# Fitting a nanobody to a DUF4224 protein

A helical methionine stands out at this site on the target, a DUF4224 domain-containing protein, and the starting nanobody (VHH) meets it with both loop and framework residues. All structures here are models, so every effect on binding is a prediction rather than a measurement.

Target sequence: MNFTITEAEVIRLTGYSRQQLRRLRQGFAQNKGGKEYVADPVLRQGIDWQRYGRAVLYNDCVIGLLMIRKDGA

Starting nanobody: QVQLQESGGGLVQAGGSLRLSCAASGRTSSILIMGWFRQAPGKEREFVAAILWSDGKTYDADSVKGRFAISRDNAKNTVYLQMNSLKPEDTAVYYCAALGIAKYDDSNVRITYWGQGTQVTVSS

Co-folded model of the target and the binder:
Amino acid sequence: MNFTITEAEVIRLTGYSRQQLRRLRQGFAQNKGGKEYVADPVLRQGIDWQRYGRAVLYNDCVIGLLMIRKDGA
Amino acid sequence: QVQLQESGGGLVQAGGSLRLSCAASGRTSSILIMGWFRQAPGKEREFVAAILWSDGKTYDADSVKGRFAISRDNAKNTVYLQMNSLKPEDTAVYYCAALGIAKYDDSNVRITYWGQGTQVTVSS
Repeated sequence: MNFTITEAEVIRLTGYSRQQLRRLRQGFAQNKGGKEYVADPVLRQGIDWQRYGRAVLYNDCVIGLLMIRKDGA
Repeated sequence: QVQLQESGGGLVQAGGSLRLSCAASGRTSSILIMGWFRQAPGKEREFVAAILWSDGKTYDADSVKGRFAISRDNAKNTVYLQMNSLKPEDTAVYYCAALGIAKYDDSNVRITYWGQGTQVTVSS
């Protein structure tokens, strides 16, 4: 797997925010109206992205995955 | 609004080549990225290649790297997918896609437009 695209480049190309990308990498949990809602990560570490020290780098396929998703959900 | 029309699919022998075309029309000035996806029977749609509209930088799936090349013709608002060294596993419906960014209220809204698909069949 090749991880060469910077997070800044992904943001510029797709319009996703850094926070949206973090949620896609990590998932999230929120409580809404007394119920807990959990979303699993969408992007797979070691396949779609990888951490190198303080940086996160992405595989080319992430561009395609983000084109498929309808909005920043 | 953007409309996409694919062409160039067909039947080809393994080891052969095909070139797909995708012509964009409508509000093409809002396009940031154009690309190709494919879907084989029983599989999820997968990314193949993309090209950034502003400077022509390309992105390729690992499975096609070195065999397929995406390119563009600015004058015709058209992207191409040159497919070389075709294998039976490349058999799929190939879809053109375009990502555009439009303002909606105070937010950017991402819109992905899709073509209807063109069949590529690679026989052994």

Numbering runs sequentially along each chain, not by an antibody scheme. Mutations are always in the nanobody, and each mutant is compared with the template, the best design so far.

## 1. Position 30

What does p.Ser30Asn do to a CDR1 serine with no steady target contact? Predicted affinity holds about level, and the template stays. Asparagine finds no partner either, though nanobody Tyr59 loses its packing on target Leu13.

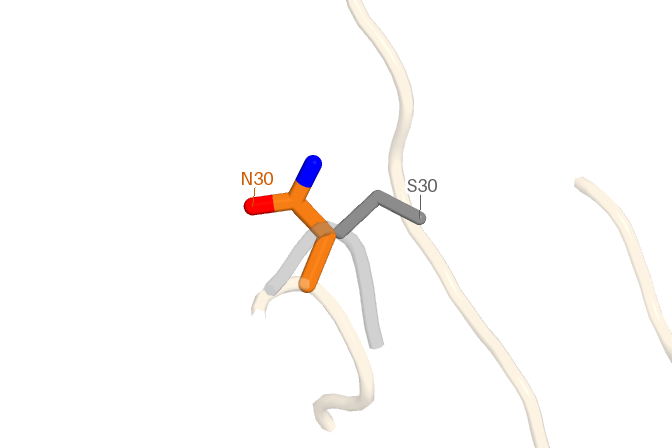
Close-up of p.Ser30Asn, with the old side chain gray and the new one orange; target residues, blue in these views, are too distant to appear. Each close-up shows one of several predicted models, with close polar atoms joined by dashes; the discussion ignores those that don't recur across predictions.

## 2. Position 111

Ile111 in CDR3 also lacks a steady contact, so does p.Ile111Arg matter? The mutant is a better predicted binder and becomes the template. Arg111 packs on target Gly72, while nanobody Arg110 gains hydrogen bonds to the backbone of target Arg12 and Leu13, and nanobody Thr112 pairs backbones with target Lys70. The arginine may help seat the whole loop.

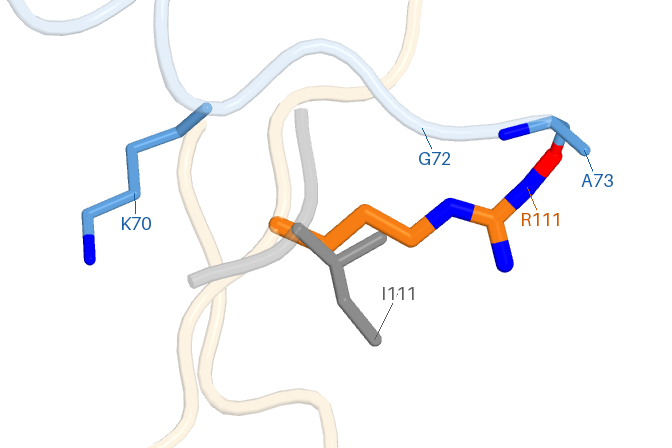
p.Ile111Arg beside target Lys70, Gly72 and Ala73.

## 3. Position 110

Besides making those hydrogen bonds, Arg110 rests against target Thr14 and Gly15. How does p.Arg110Tyr fare? Predicted affinity falls, so arginine stays. Tyrosine keeps the packing and adds target Lys70, but loses the hydrogen bonds. Arginine's guanidinium probably suits the backbone carbonyls at this helix end.

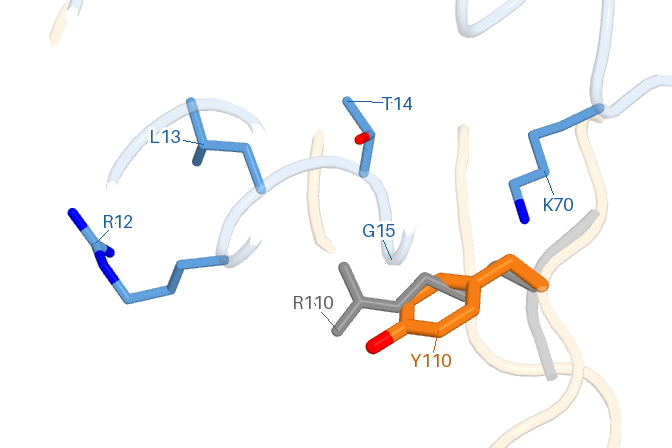
p.Arg110Tyr with target Arg12 to Gly15 and Lys70.

## 4. Positions 33, 105 and 111

Ile33 in CDR1 packs on target Leu13 and Met67, Asp105 in CDR3 has no steady partner, and Arg111 meets target Gly72. What follows from combining p.Ile33Ala, p.Asp105Tyr and p.Arg111Ile? This is a far poorer predicted binder, and it is dropped.

The pose shifts. Ala33 only grazes Met67, Tyr105 and Ile111 make no lasting contact, and Arg110 trades its backbone bonds for target Tyr16. Lost hydrophobic bulk may add to the cost of undoing Arg111, but the effects are not separated.

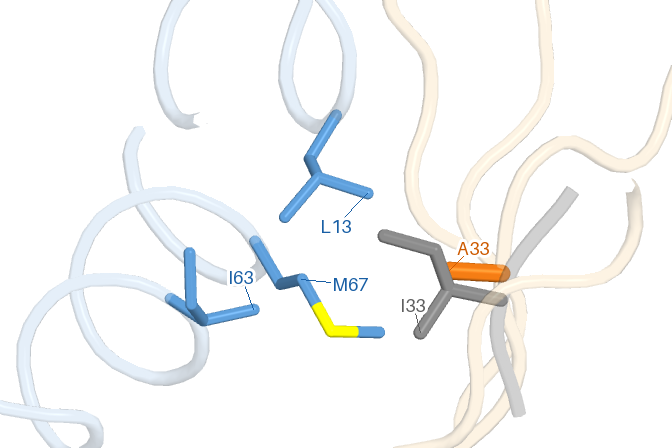
p.Ile33Ala with target Leu13, Ile63 and Met67.

## 5. Position 108

Does p.Asn108Arg change anything at a CDR3 position with no steady target contact? Predicted affinity barely moves, and Asn108 remains. The longer, charged side chain finds no partner either.

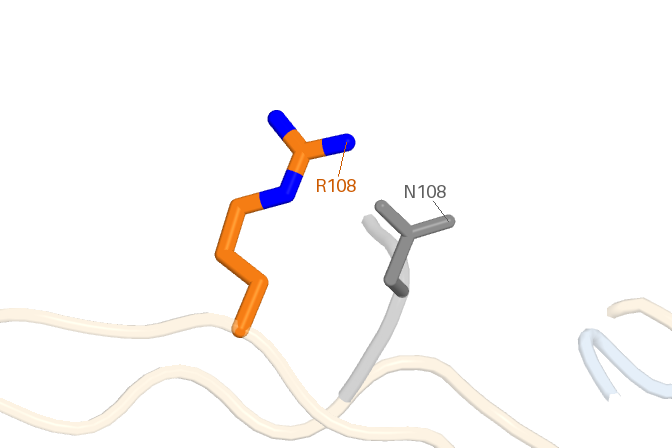
p.Asn108Arg, with the old binder laid onto the new pose and no target residue near enough to draw.

## 6. Position 111

Can methionine take over Arg111's packing on target Gly72 in p.Arg111Met? The result is a poorer predicted binder, leaving the template unchanged. Met111 makes no steady contact, and Arg110 again leaves its backbone partners for target Tyr16. Since isoleucine also lacks these bonds, arginine's reach or charge seems to position the loop.

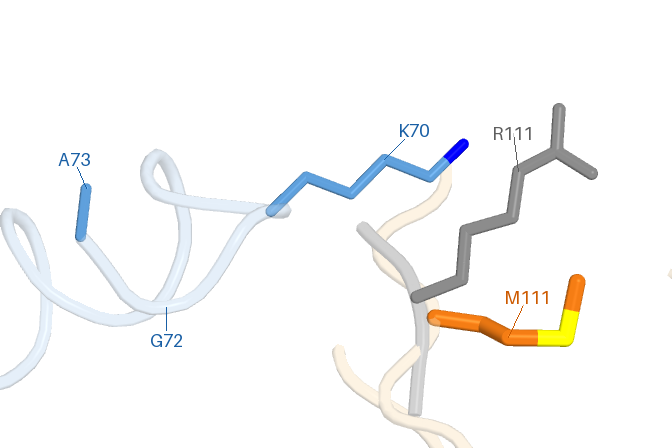
p.Arg111Met beside target Lys70, Gly72 and Ala73.

## 7. Position 112

Thr112 in CDR3 packs on target Met67, hydrogen-bonds to its backbone and pairs backbones with target Lys70. What happens with p.Thr112Tyr? Predicted affinity falls steeply, and threonine is kept. Tyrosine lies against both residues but bonds to neither, and nanobody Leu99 loses Met67. The ring is probably too bulky for this close approach.

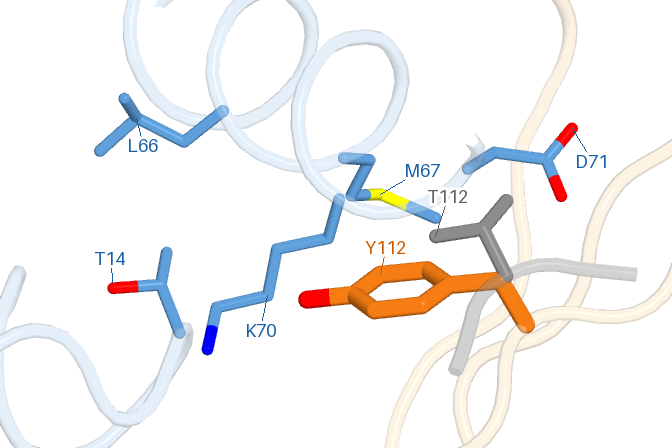
p.Thr112Tyr with target Thr14, Leu66, Met67, Lys70 and Asp71.

## 8. Position 59

Tyr59 in CDR2 packs on target Ile5, Leu13, Asp60 and Ile63 and hydrogen-bonds to target Glu9. What does p.Tyr59Met do? Predicted affinity is about the same, so the template stands.

Methionine retains only the Asp60 and Ile63 packing. Nanobody Asp62 also loses its bond to target Asn59, and the Asp60 residues of both chains sit close despite like charges. The contacts do not explain this tolerance, though an uncharged, hydrophobic side chain may suffice.

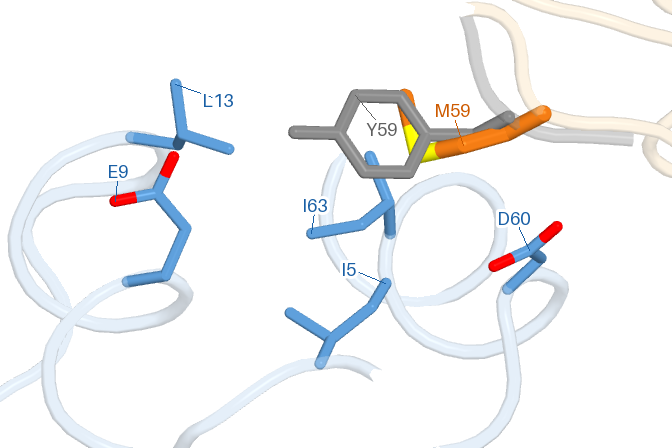
p.Tyr59Met with target Ile5, Glu9, Leu13, Asp60 and Ile63.

## 9. Position 59

With Tyr59 lying between hydrophobic and acidic target residues, how does p.Tyr59Arg compare? It gives a much poorer predicted binder and is discarded. The nanobody adopts a different pose, with Arg59 bonding to the backbone of target Thr14, Leu66 and Met67, near the like charge of target Arg69. The original patch probably resists burying a positive charge.

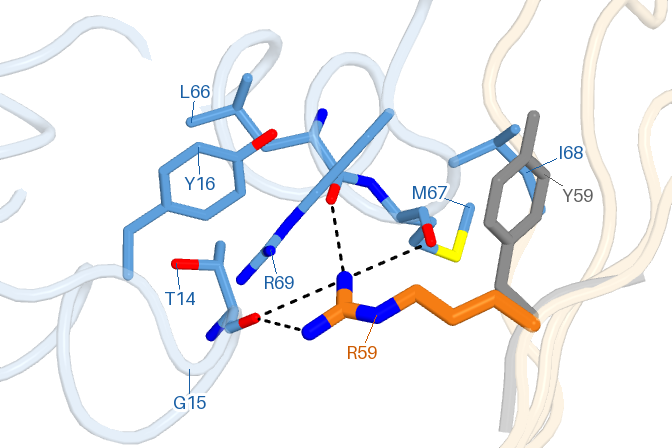
p.Tyr59Arg near target Thr14 to Tyr16 and Leu66 to Arg69, with the old binder laid onto the new pose.

## 10. Position 110

Can another hydrogen-bond donor, through p.Arg110Asn, serve the backbone of target Arg12 and Leu13? Predicted affinity falls, and Arg110 stays. Asparagine merely brushes target Thr14 and Lys70. Taken with the tyrosine mutant, this suggests a need for both length and a strongly donating tip.

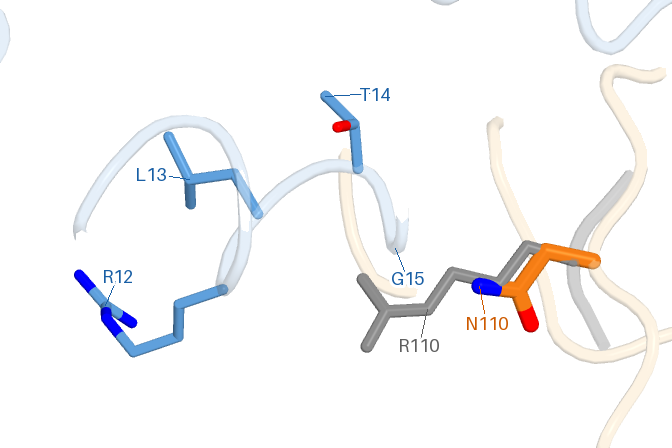
p.Arg110Asn with target Arg12 to Gly15.

## 11. Position 52

Leu52 in CDR2 packs on target Leu13. What is the effect of p.Leu52Ser? Predicted affinity rises, making this the template. Serine itself hardly reaches target Arg12 and Leu13, but nanobody Ser54 now hydrogen-bonds to Arg12 and nanobody Asp55 forms a salt bridge with it. The smaller side chain likely lets the loop move closer.

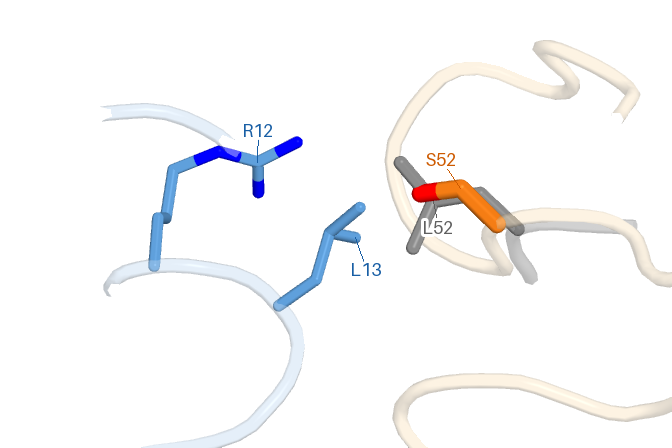
p.Leu52Ser with target Arg12 and Leu13.

## 12. Positions 32, 33 and 105

Leu32 in CDR1 skims target Leu13, Ile33 packs on target Leu13 and Met67, and Asp105 has no steady contact. How do p.Leu32Thr, p.Ile33Leu and p.Asp105Gly work together? They yield a better predicted binder, and all are carried forward.

Thr32 hydrogen-bonds to Leu13's backbone, Leu33 extends the packing to target Ile63, and Gly105 stays out of contact. In CDR3, Ile101 gains packing on target Thr14, while Asn108 and Arg110 bond to the backbone of target Gly15 and Thr14, respectively. Both loops appear to fit more closely, but no single mutation can take the credit.

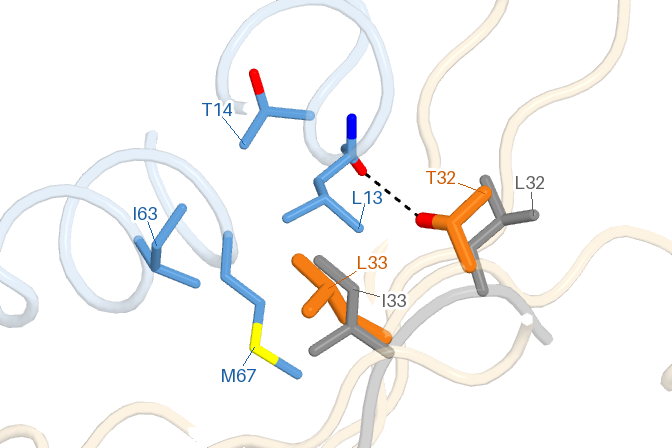
p.Ile33Leu and p.Leu32Thr with target Leu13, Thr14, Ile63 and Met67.

## 13. Position 52

Ser52 only lightly touches target Arg12 and Leu13, so what does p.Ser52Leu do in this template? Predicted affinity falls sharply, and serine remains. Leucine regains its Leu13 packing, but Ser54 and Asp55 lose Arg12, and Thr32 loses its backbone bond. Bulk here seems to obstruct both CDR1 and CDR2.

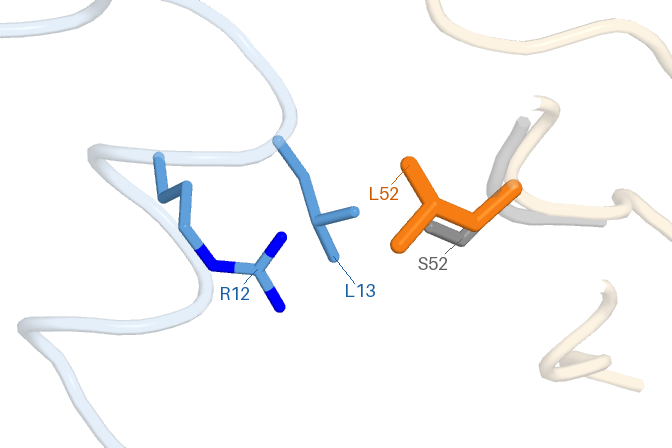
p.Ser52Leu with target Arg12 and Leu13.

## 14. Position 59

Can a different ring, in p.Tyr59His, replace Tyr59's packing and its bond to target Glu9? The mutant is a poorer predicted binder and is set aside. Histidine packs on target Ile5, Asp60 and Ile63 and bonds to Asp60, but loses Leu13 and Glu9; nanobody Asp55 now lies near Glu9's like charge. Methionine tolerates losing the same partners, so histidine's polarity may be the problem.

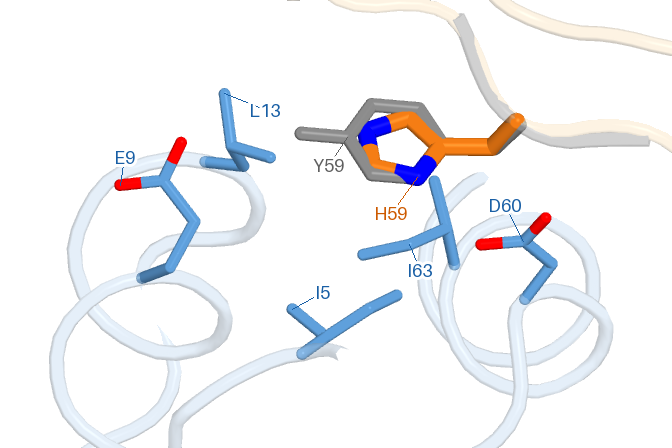
p.Tyr59His with target Ile5, Glu9, Leu13, Asp60 and Ile63.

## 15. Position 34

Met34 in CDR1 just grazes target Met67. Does adding charge with p.Met34Lys register? Predicted affinity is essentially unchanged, and the template stays. Lysine makes the same glancing contact, suggesting that this side chain contributes little to the interface.

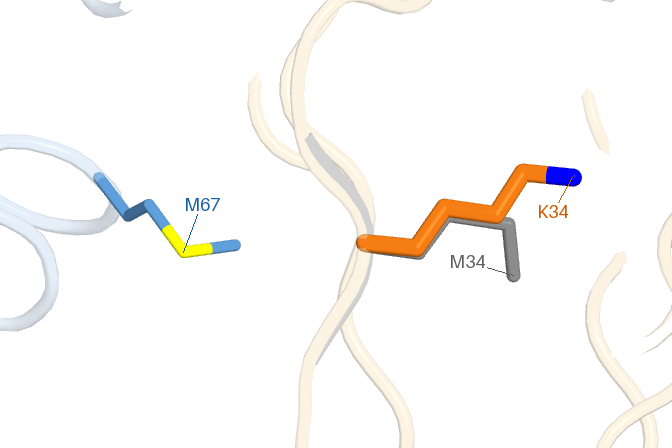
p.Met34Lys beside target Met67.

## 16. Positions 34, 59 and 98

Met34 and CDR3's Ala98 both skim target Met67, while Tyr59 covers the patch around target Ile63. What comes of p.Met34Ala, p.Tyr59Arg and p.Ala98Pro together? A far poorer predicted binder results, and none is kept. The model cannot place this nanobody reliably, so no contacts can be read. Arg59 is a plausible cause, given its effect alone, but the others may contribute.

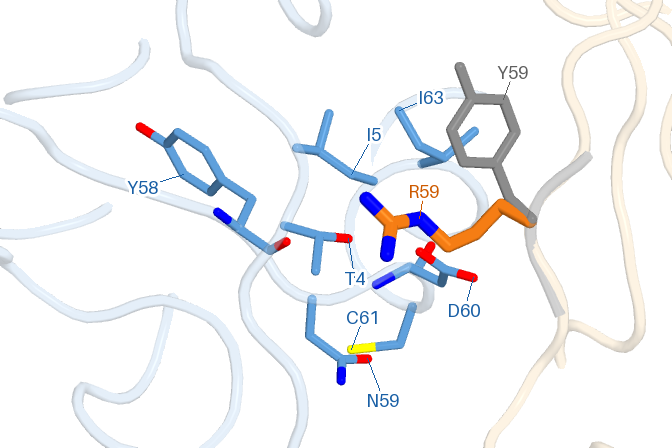
p.Tyr59Arg near target Ile5, Asp60 and Ile63, with the mutant laid onto the earlier design's pose.

## What the target wants

The best design is mutant 12, carrying p.Leu32Thr, p.Ile33Leu, p.Leu52Ser, p.Asp105Gly and p.Ile111Arg. It is a far better predicted binder than the start, with a confidently modeled interface.

Final nanobody: QVQLQESGGGLVQAGGSLRLSCAASGRTSSITLMGWFRQAPGKEREFVAAISWSDGKTYDADSVKGRFAISRDNAKNTVYLQMNSLKPEDTAVYYCAALGIAKYGDSNVRRTYWGQGTQVTVSS

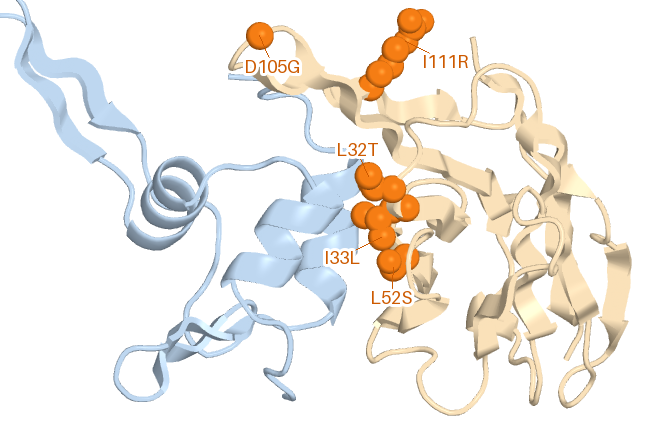
The final complex, with the target pale blue, the nanobody pale orange and side chains that differ from the start as orange spheres.

The predictions favor hydrophobic cover for target Leu13, Ile63, Met67 and Ile68, supplied by nanobody Leu33, Tyr59 and Leu99 and by framework Phe37 and Trp114, with Phe47 alongside. Position 59 accepts tyrosine or methionine. Around this core, nanobody Asp55, Lys57 and Lys65 complement the charges of target Arg12, Glu9 and Asp60, respectively.

Exposed target backbone calls for hydrogen-bond donors: compact threonines at nanobody positions 32 and 112, and a long arginine at 110, which in the final model reaches target Thr14, Leu66 and Arg69. Arginine at 111 and a small serine at 52 seem to help mainly by letting their neighbors engage. The predictions disfavor bulk at 52 or 112, arginine or histidine at 59, and the replacements tried for either CDR3 arginine.